Researcher: The surface this nanobody covers is a mostly helical face of the archaeal large ribosomal subunit protein eL31, with adjoining strand and loop residues.

The target sequence is MEKTTAKKEKKETKVKYTIPLRAAFGAKRNKRANKAVNIVNEFLLRHTKATEIKLDASLNETLWKRGIQKPPRRVTVEVVRDGDKVTASLA

The starting nanobody is QVQLQESGGGLVQPGGSLTLSCAASGYTDNLQNTGWFRQAPGKENEGVAAINTNSGFTTYADSVKGRFTISRDNAKDTVYLRMNSLKPEDTAIYYCASQVLNRKRGRYDQYWGQGTQVTVSS

Modeller: Nothing here has been assayed, so every structure and every effect on binding is a model's prediction. Numbering runs sequentially along each chain, without an antibody scheme, and swaps are always in the binder.

Researcher: What is R103K likely to do to binding?

Modeller: Likely nothing. In CDR3, R103 forms a salt bridge with target E52, while lysine finds no lasting partner. That bridge seems dispensable, and the starting sequence remains the working design.

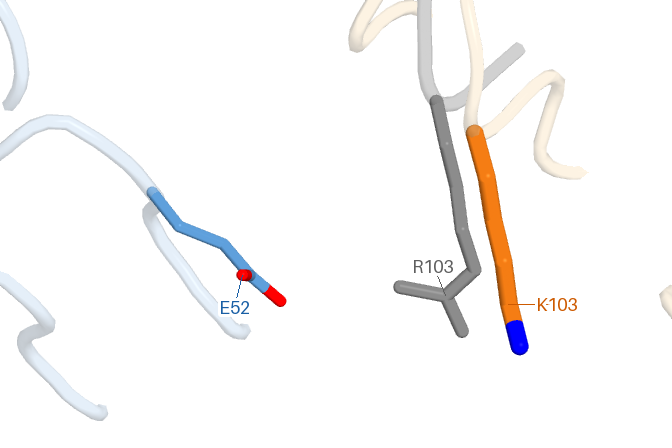
R103K near target E52, with the old side chain in gray, the new one in orange and the target in blue. Dashes in these pictures mark polar contacts in a single prediction; the discussion ignores those that don't recur across predictions.

Researcher: Is F57W+R103L+Y108L worse at binding than the working design?

Modeller: Yes, it is predicted to be worse. Originally, F57 in CDR2 rests against target E61, while Y108 in CDR3 lies over target V37, N41 and L55, its backbone hydrogen-bonding to N34 and N38. The mutant cannot be placed reliably, and no single swap can be blamed.

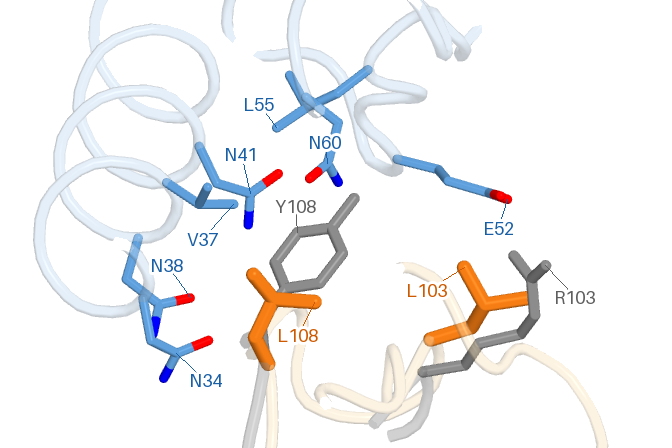
Y108L and R103L laid onto the earlier pose, with target V37, N41, E52 and L55.

Researcher: I need at least to match the working design. Does F57D+Y108S+Q110L clear that bar?

Modeller: No, it is expected to fall short, and its position is uncertain. It gives up two aromatic rings and the CDR3 glutamine that hydrogen-bonds to the backbone of target N30. Any of these could matter.

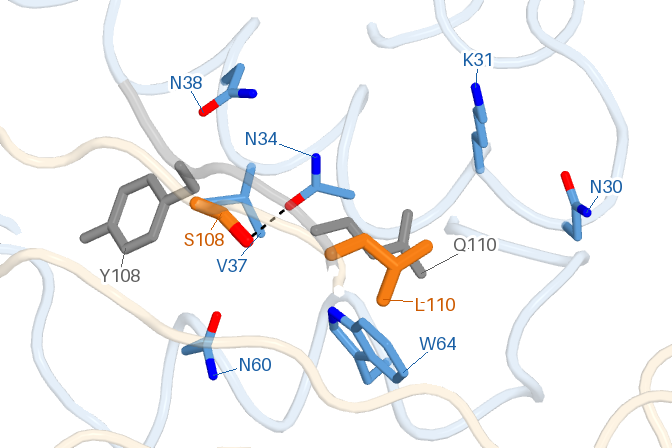
Y108S and Q110L near target N30, N34, V37 and N38.

Researcher: Does N33R hold the target more tightly?

Modeller: Seemingly not; its predicted grip stays similar. In CDR1, N33 hydrogen-bonds to target N60 and touches W64. Arginine touches both and trades the hydrogen bond for a salt bridge with target E61, apparently an even exchange.

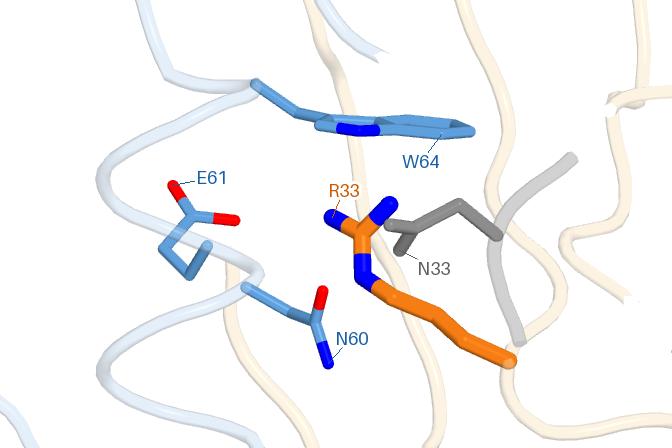
N33R with target N60, E61 and W64.

Researcher: How would you characterise the impact of N54R+L101Y+G106L on the bound state?

Modeller: The modelled bound state is stabilised, and this becomes the working design. In CDR3, L106 keeps glycine's backbone hydrogen bond to target N41 and adds a hydrophobic contact with target L45. Y101 grazes target N41 and E52, which leucine did not, while CDR2 position 54 stays unengaged. The added packing may help, but the credit is shared.

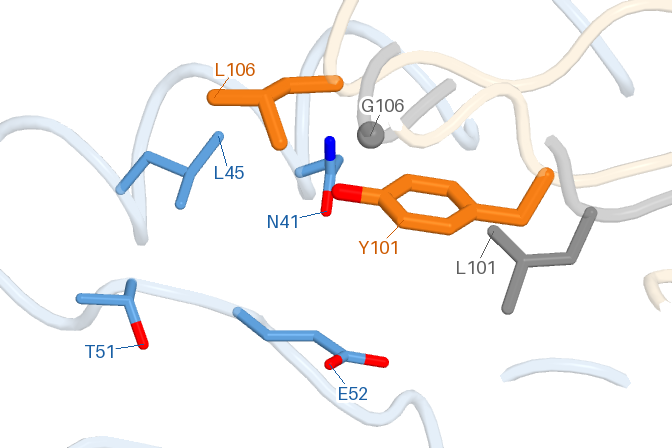
G106L and L101Y near target N41, L45 and E52.

Researcher: What is Y108D likely to do?

Modeller: Likely diminish binding greatly, with no dependable placement left. Tyrosine covers target V37, N38, N41 and L55. A short, charged aspartate is presumably a poor cover for this partly hydrophobic patch.

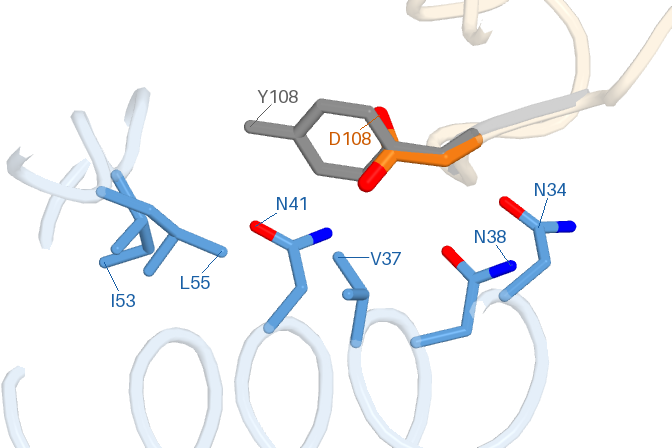
Y108D laid onto the earlier pose, with target V37, N38, N41 and L55.

Researcher: Is L31I+Q32E+N52F a worse binder?

Modeller: No, it is predicted to be far better, and all three swaps carry forward. CDR2 position 52, unengaged just before, now sets a phenylalanine against target N60, E61 and W64. In CDR1, E32 brushes target N60, and position 31 stays out of contact. Binder G47 and T59 also gain hydrogen bonds to target Q69 and K65. Aromatic packing is an appealing explanation, though this mutant doesn't isolate it.

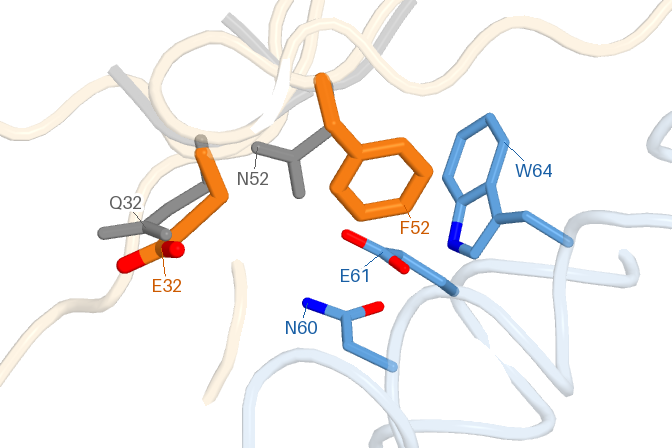
N52F and Q32E with target N60, E61 and W64, the old binder laid onto the new pose.

Researcher: Does A50V+T59I+D109S at least match the working design?

Modeller: No, it falls short in the prediction. In CDR2, V50 touches target W64 and I68 as alanine did. I59 adds nonpolar contact but loses threonine's hydrogen bonds to the target backbone at K65 and G67, a possible cost. CDR3 position 109 only skims target N34 either way.

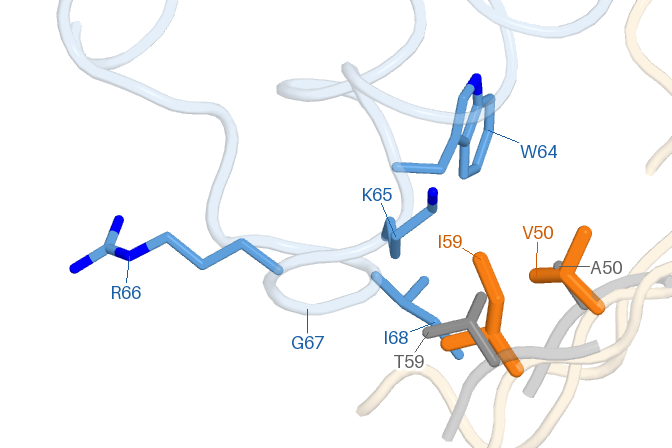
T59I and A50V beside target W64, K65, G67 and I68.

Researcher: Does F57G hold on more tightly?

Modeller: Seemingly yes, in the model, so it joins the working design. F57 leaned on target E61 and K65, whereas glycine contacts nothing. However, binder R54 now hydrogen-bonds to the backbone of target L55 and touches A57, and binder T59 reaches target I68. Removing the ring may let CDR2 settle differently.

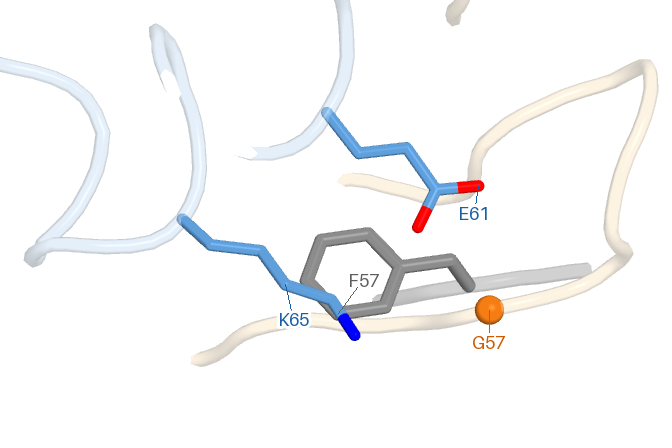
F57G near target E61 and K65.

Researcher: What impact does A50F+S55T+R103F have on the bound state?

Modeller: It is predicted to be essentially unaltered. F50 reaches target W64 as well as I68, and T55 in CDR2 preserves serine's hydrogen bond to target E61. F103 loses the salt bridge to target E52, but also the nearness to like-charged K85. Gains and losses may cancel.

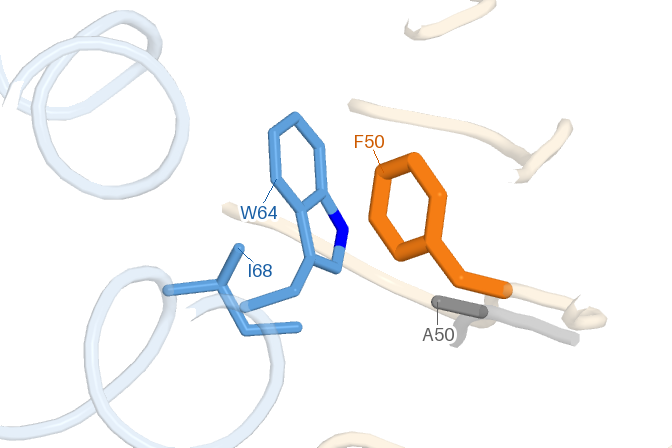
A50F with target W64 and I68.

Researcher: What is R54V likely to do?

Modeller: Likely nothing, so arginine stays. Valine still touches target A57 but cannot hydrogen-bond to the backbone of target L55. That bond looks optional, although other contacts rearrange too.

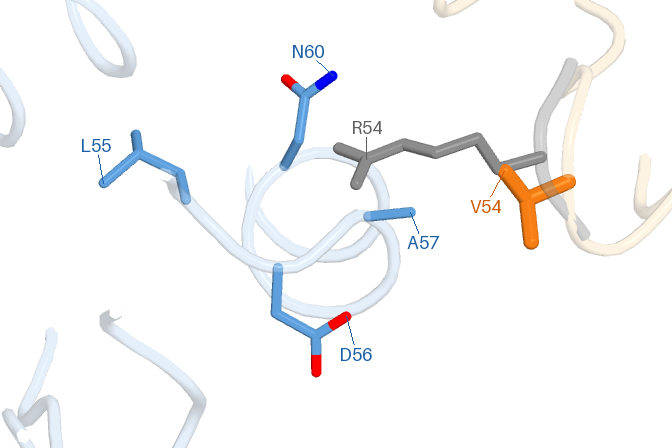
R54V near target L55, D56 and A57.

Researcher: Is S55H worse than the working design?

Modeller: Yes, far worse by prediction. Histidine keeps the hydrogen bond to target E61 and adds contact with A57, while binder Y101 loses a hydrogen bond to target E52. The ring may be too bulky, but the contacts don't explain so large a drop.

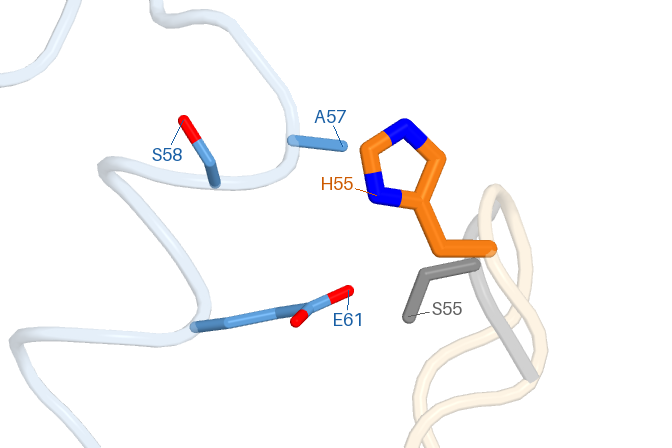
S55H with target A57, S58 and E61.

Researcher: Does S55E+T59L+Y108Q clear the bar?

Modeller: No, it is expected to fall far short. E55 puts a negative charge beside target E61, and L59 loses the hydrogen bond to the backbone of target K65. Q108 keeps its backbone bonds but leaves target N41 and L55. It also hydrogen-bonds to target N34 and N60, while Q99 in the binder's CDR3 loses its bonds to those residues and W64. Each is a plausible cost.

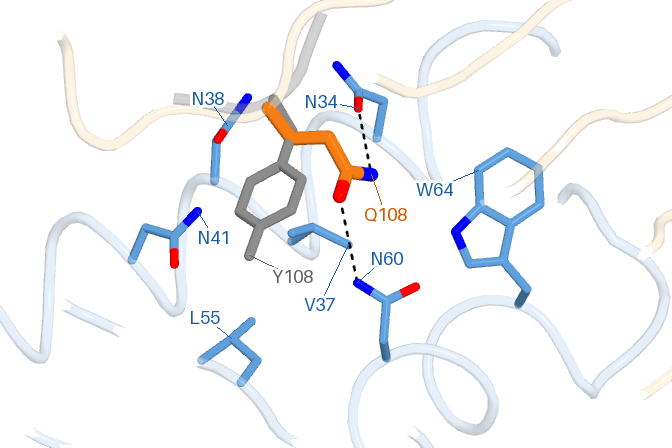
Y108Q among target N34, V37, N41, L55 and N60.

Researcher: Does E32D grip more tightly?

Modeller: Seemingly not; its modelled grip loosens sharply. Both acids only brush target N60. Elsewhere, binder Q99 and Y101 lose hydrogen bonds to target W64 and E52, but why a slightly shorter side chain costs so much is unclear.

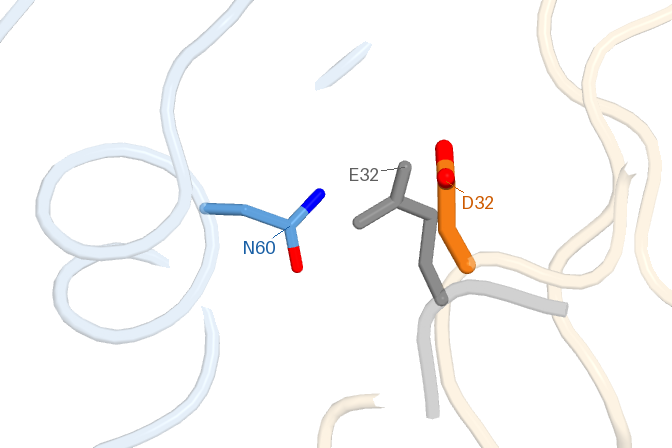
E32D beside target N60.

Researcher: How does F52L affect the bound state?

Modeller: It is strongly destabilised in the prediction. Phenylalanine spans target E61, W64 and K65, whereas leucine touches A57 and E61, and the binder shifts position. This suggests the site needs a broad ring, with hydrophobicity alone insufficient.

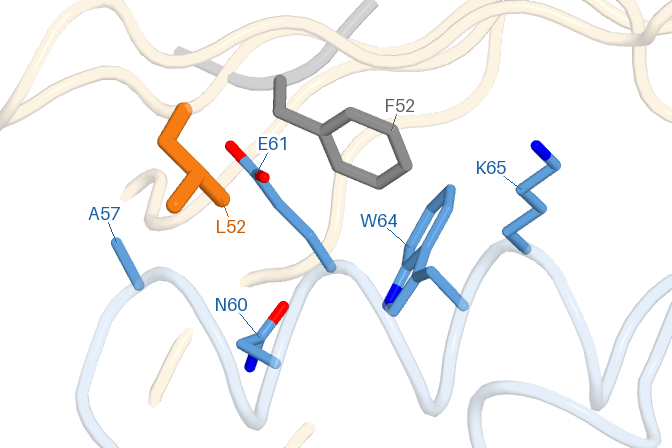
F52L with target A57, E61, W64 and K65.

Researcher: What is A50P+Q99L+Y101I likely to do?

Modeller: Likely diminish binding severely. P50 loses touch with target I68, and I101 with target E52. L99 lies against target V37 and W64 but cannot make glutamine's hydrogen bonds to N34, N60 and W64. Losing that polar network may matter, though proline could also distort the backbone.

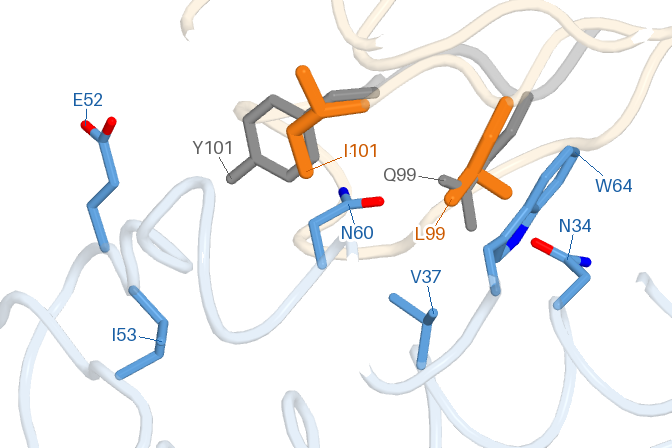
Q99L and Y101I near target N34, V37, E52, N60 and W64.

Researcher: Is A50L worse at binding?

Modeller: No, it is predicted to be better, and it enters the working design. Alanine touches only target I68, while leucine also reaches W64, probably filling the space between them. Valine and phenylalanine reached both too, but their accompanying swaps obscure the comparison.

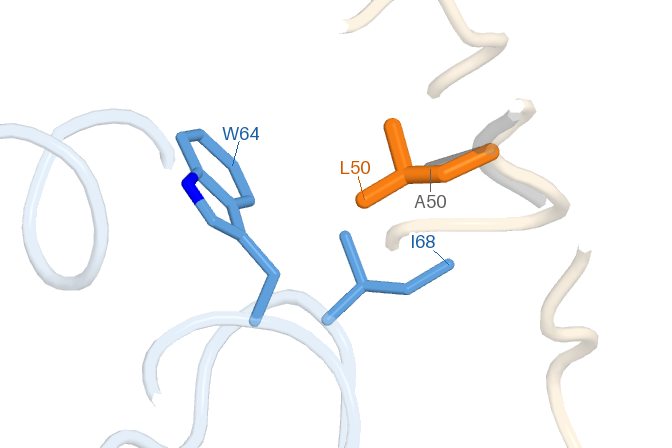
A50L with target W64 and I68.

Researcher: Does N33K+R103P+Y108L at least equal the working design?

Modeller: No, it is computed to fall far below, without a trustworthy placement. It replaces the residues touching target W64, E52 and the patch around V37. Losing Y108 is a suspect, given Y108D, but the other swaps may contribute.

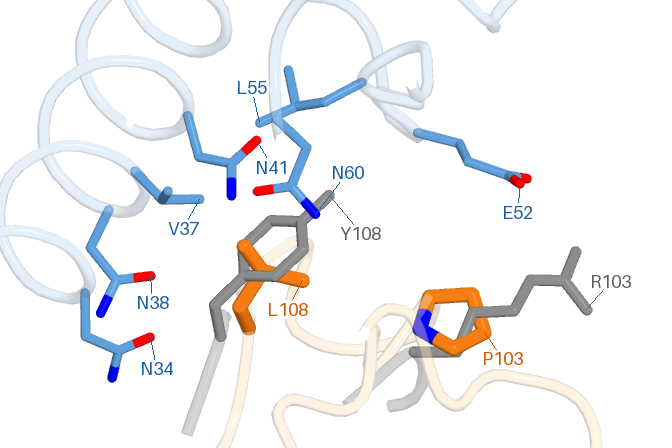
Y108L and R103P laid onto the earlier pose, with target V37, N41, E52 and L55.

Researcher: Does Y101K hold on more tightly?

Modeller: Seemingly not; the predicted grip is similar, so tyrosine stays. Lysine replaces the hydrogen bond to target E52 with a salt bridge and bonds to the backbone of target I53. Either polar side chain seems to serve.

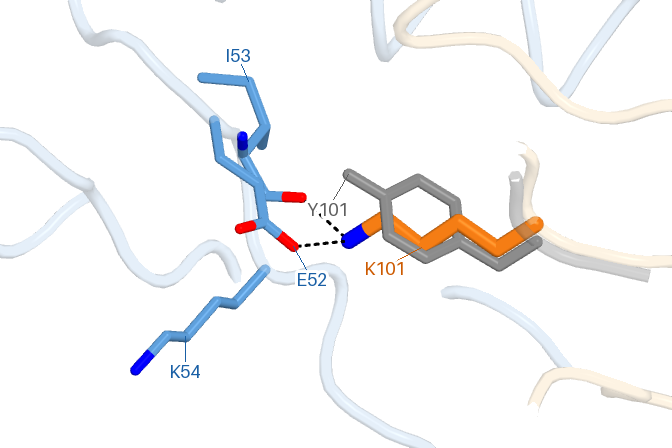
Y101K with target E52, I53 and K54.

Researcher: Which design comes out best overall?

Modeller: The one carrying L31I+Q32E+A50L+N52F+N54R+F57G+L101Y+G106L. It is predicted to bind far better than the start, with a confidently modelled interface.

Its sequence is QVQLQESGGGLVQPGGSLTLSCAASGYTDNIENTGWFRQAPGKENEGVALIFTRSGGTTYADSVKGRFTISRDNAKDTVYLRMNSLKPEDTAIYYCASQVYNRKRLRYDQYWGQGTQVTVSS

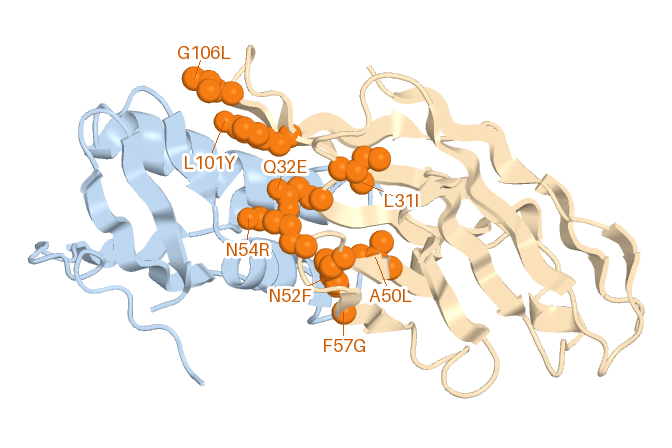
The final complex, with the target in pale blue, the binder in pale orange and side chains that differ from the start as orange spheres.

Researcher: What does this target want from a binder?

Modeller: The predictions favor nonpolar cover around target W64 and I68, from binder F52 and L50, and binder Y108 over target V37, N41 and L55. Around these, they favor a small hydroxyl residue at binder position 55 facing target E61, glycine over phenylalanine at 57, and glutamate over aspartate at 32.

Binder Q99, bonding to target N34, N60 and W64, T59 beside target K65, and L106 against target L45 look worth keeping, though none was changed alone. Binder positions 33, 54, 101 and 103 tolerate the single swaps tried, and new salt bridges bring no predicted gain.

Above all, the predictions argue against removing the rings at binder positions 52 and 108, putting histidine or probably an acid at 55, and assuming that a conservative swap such as E32D is harmless.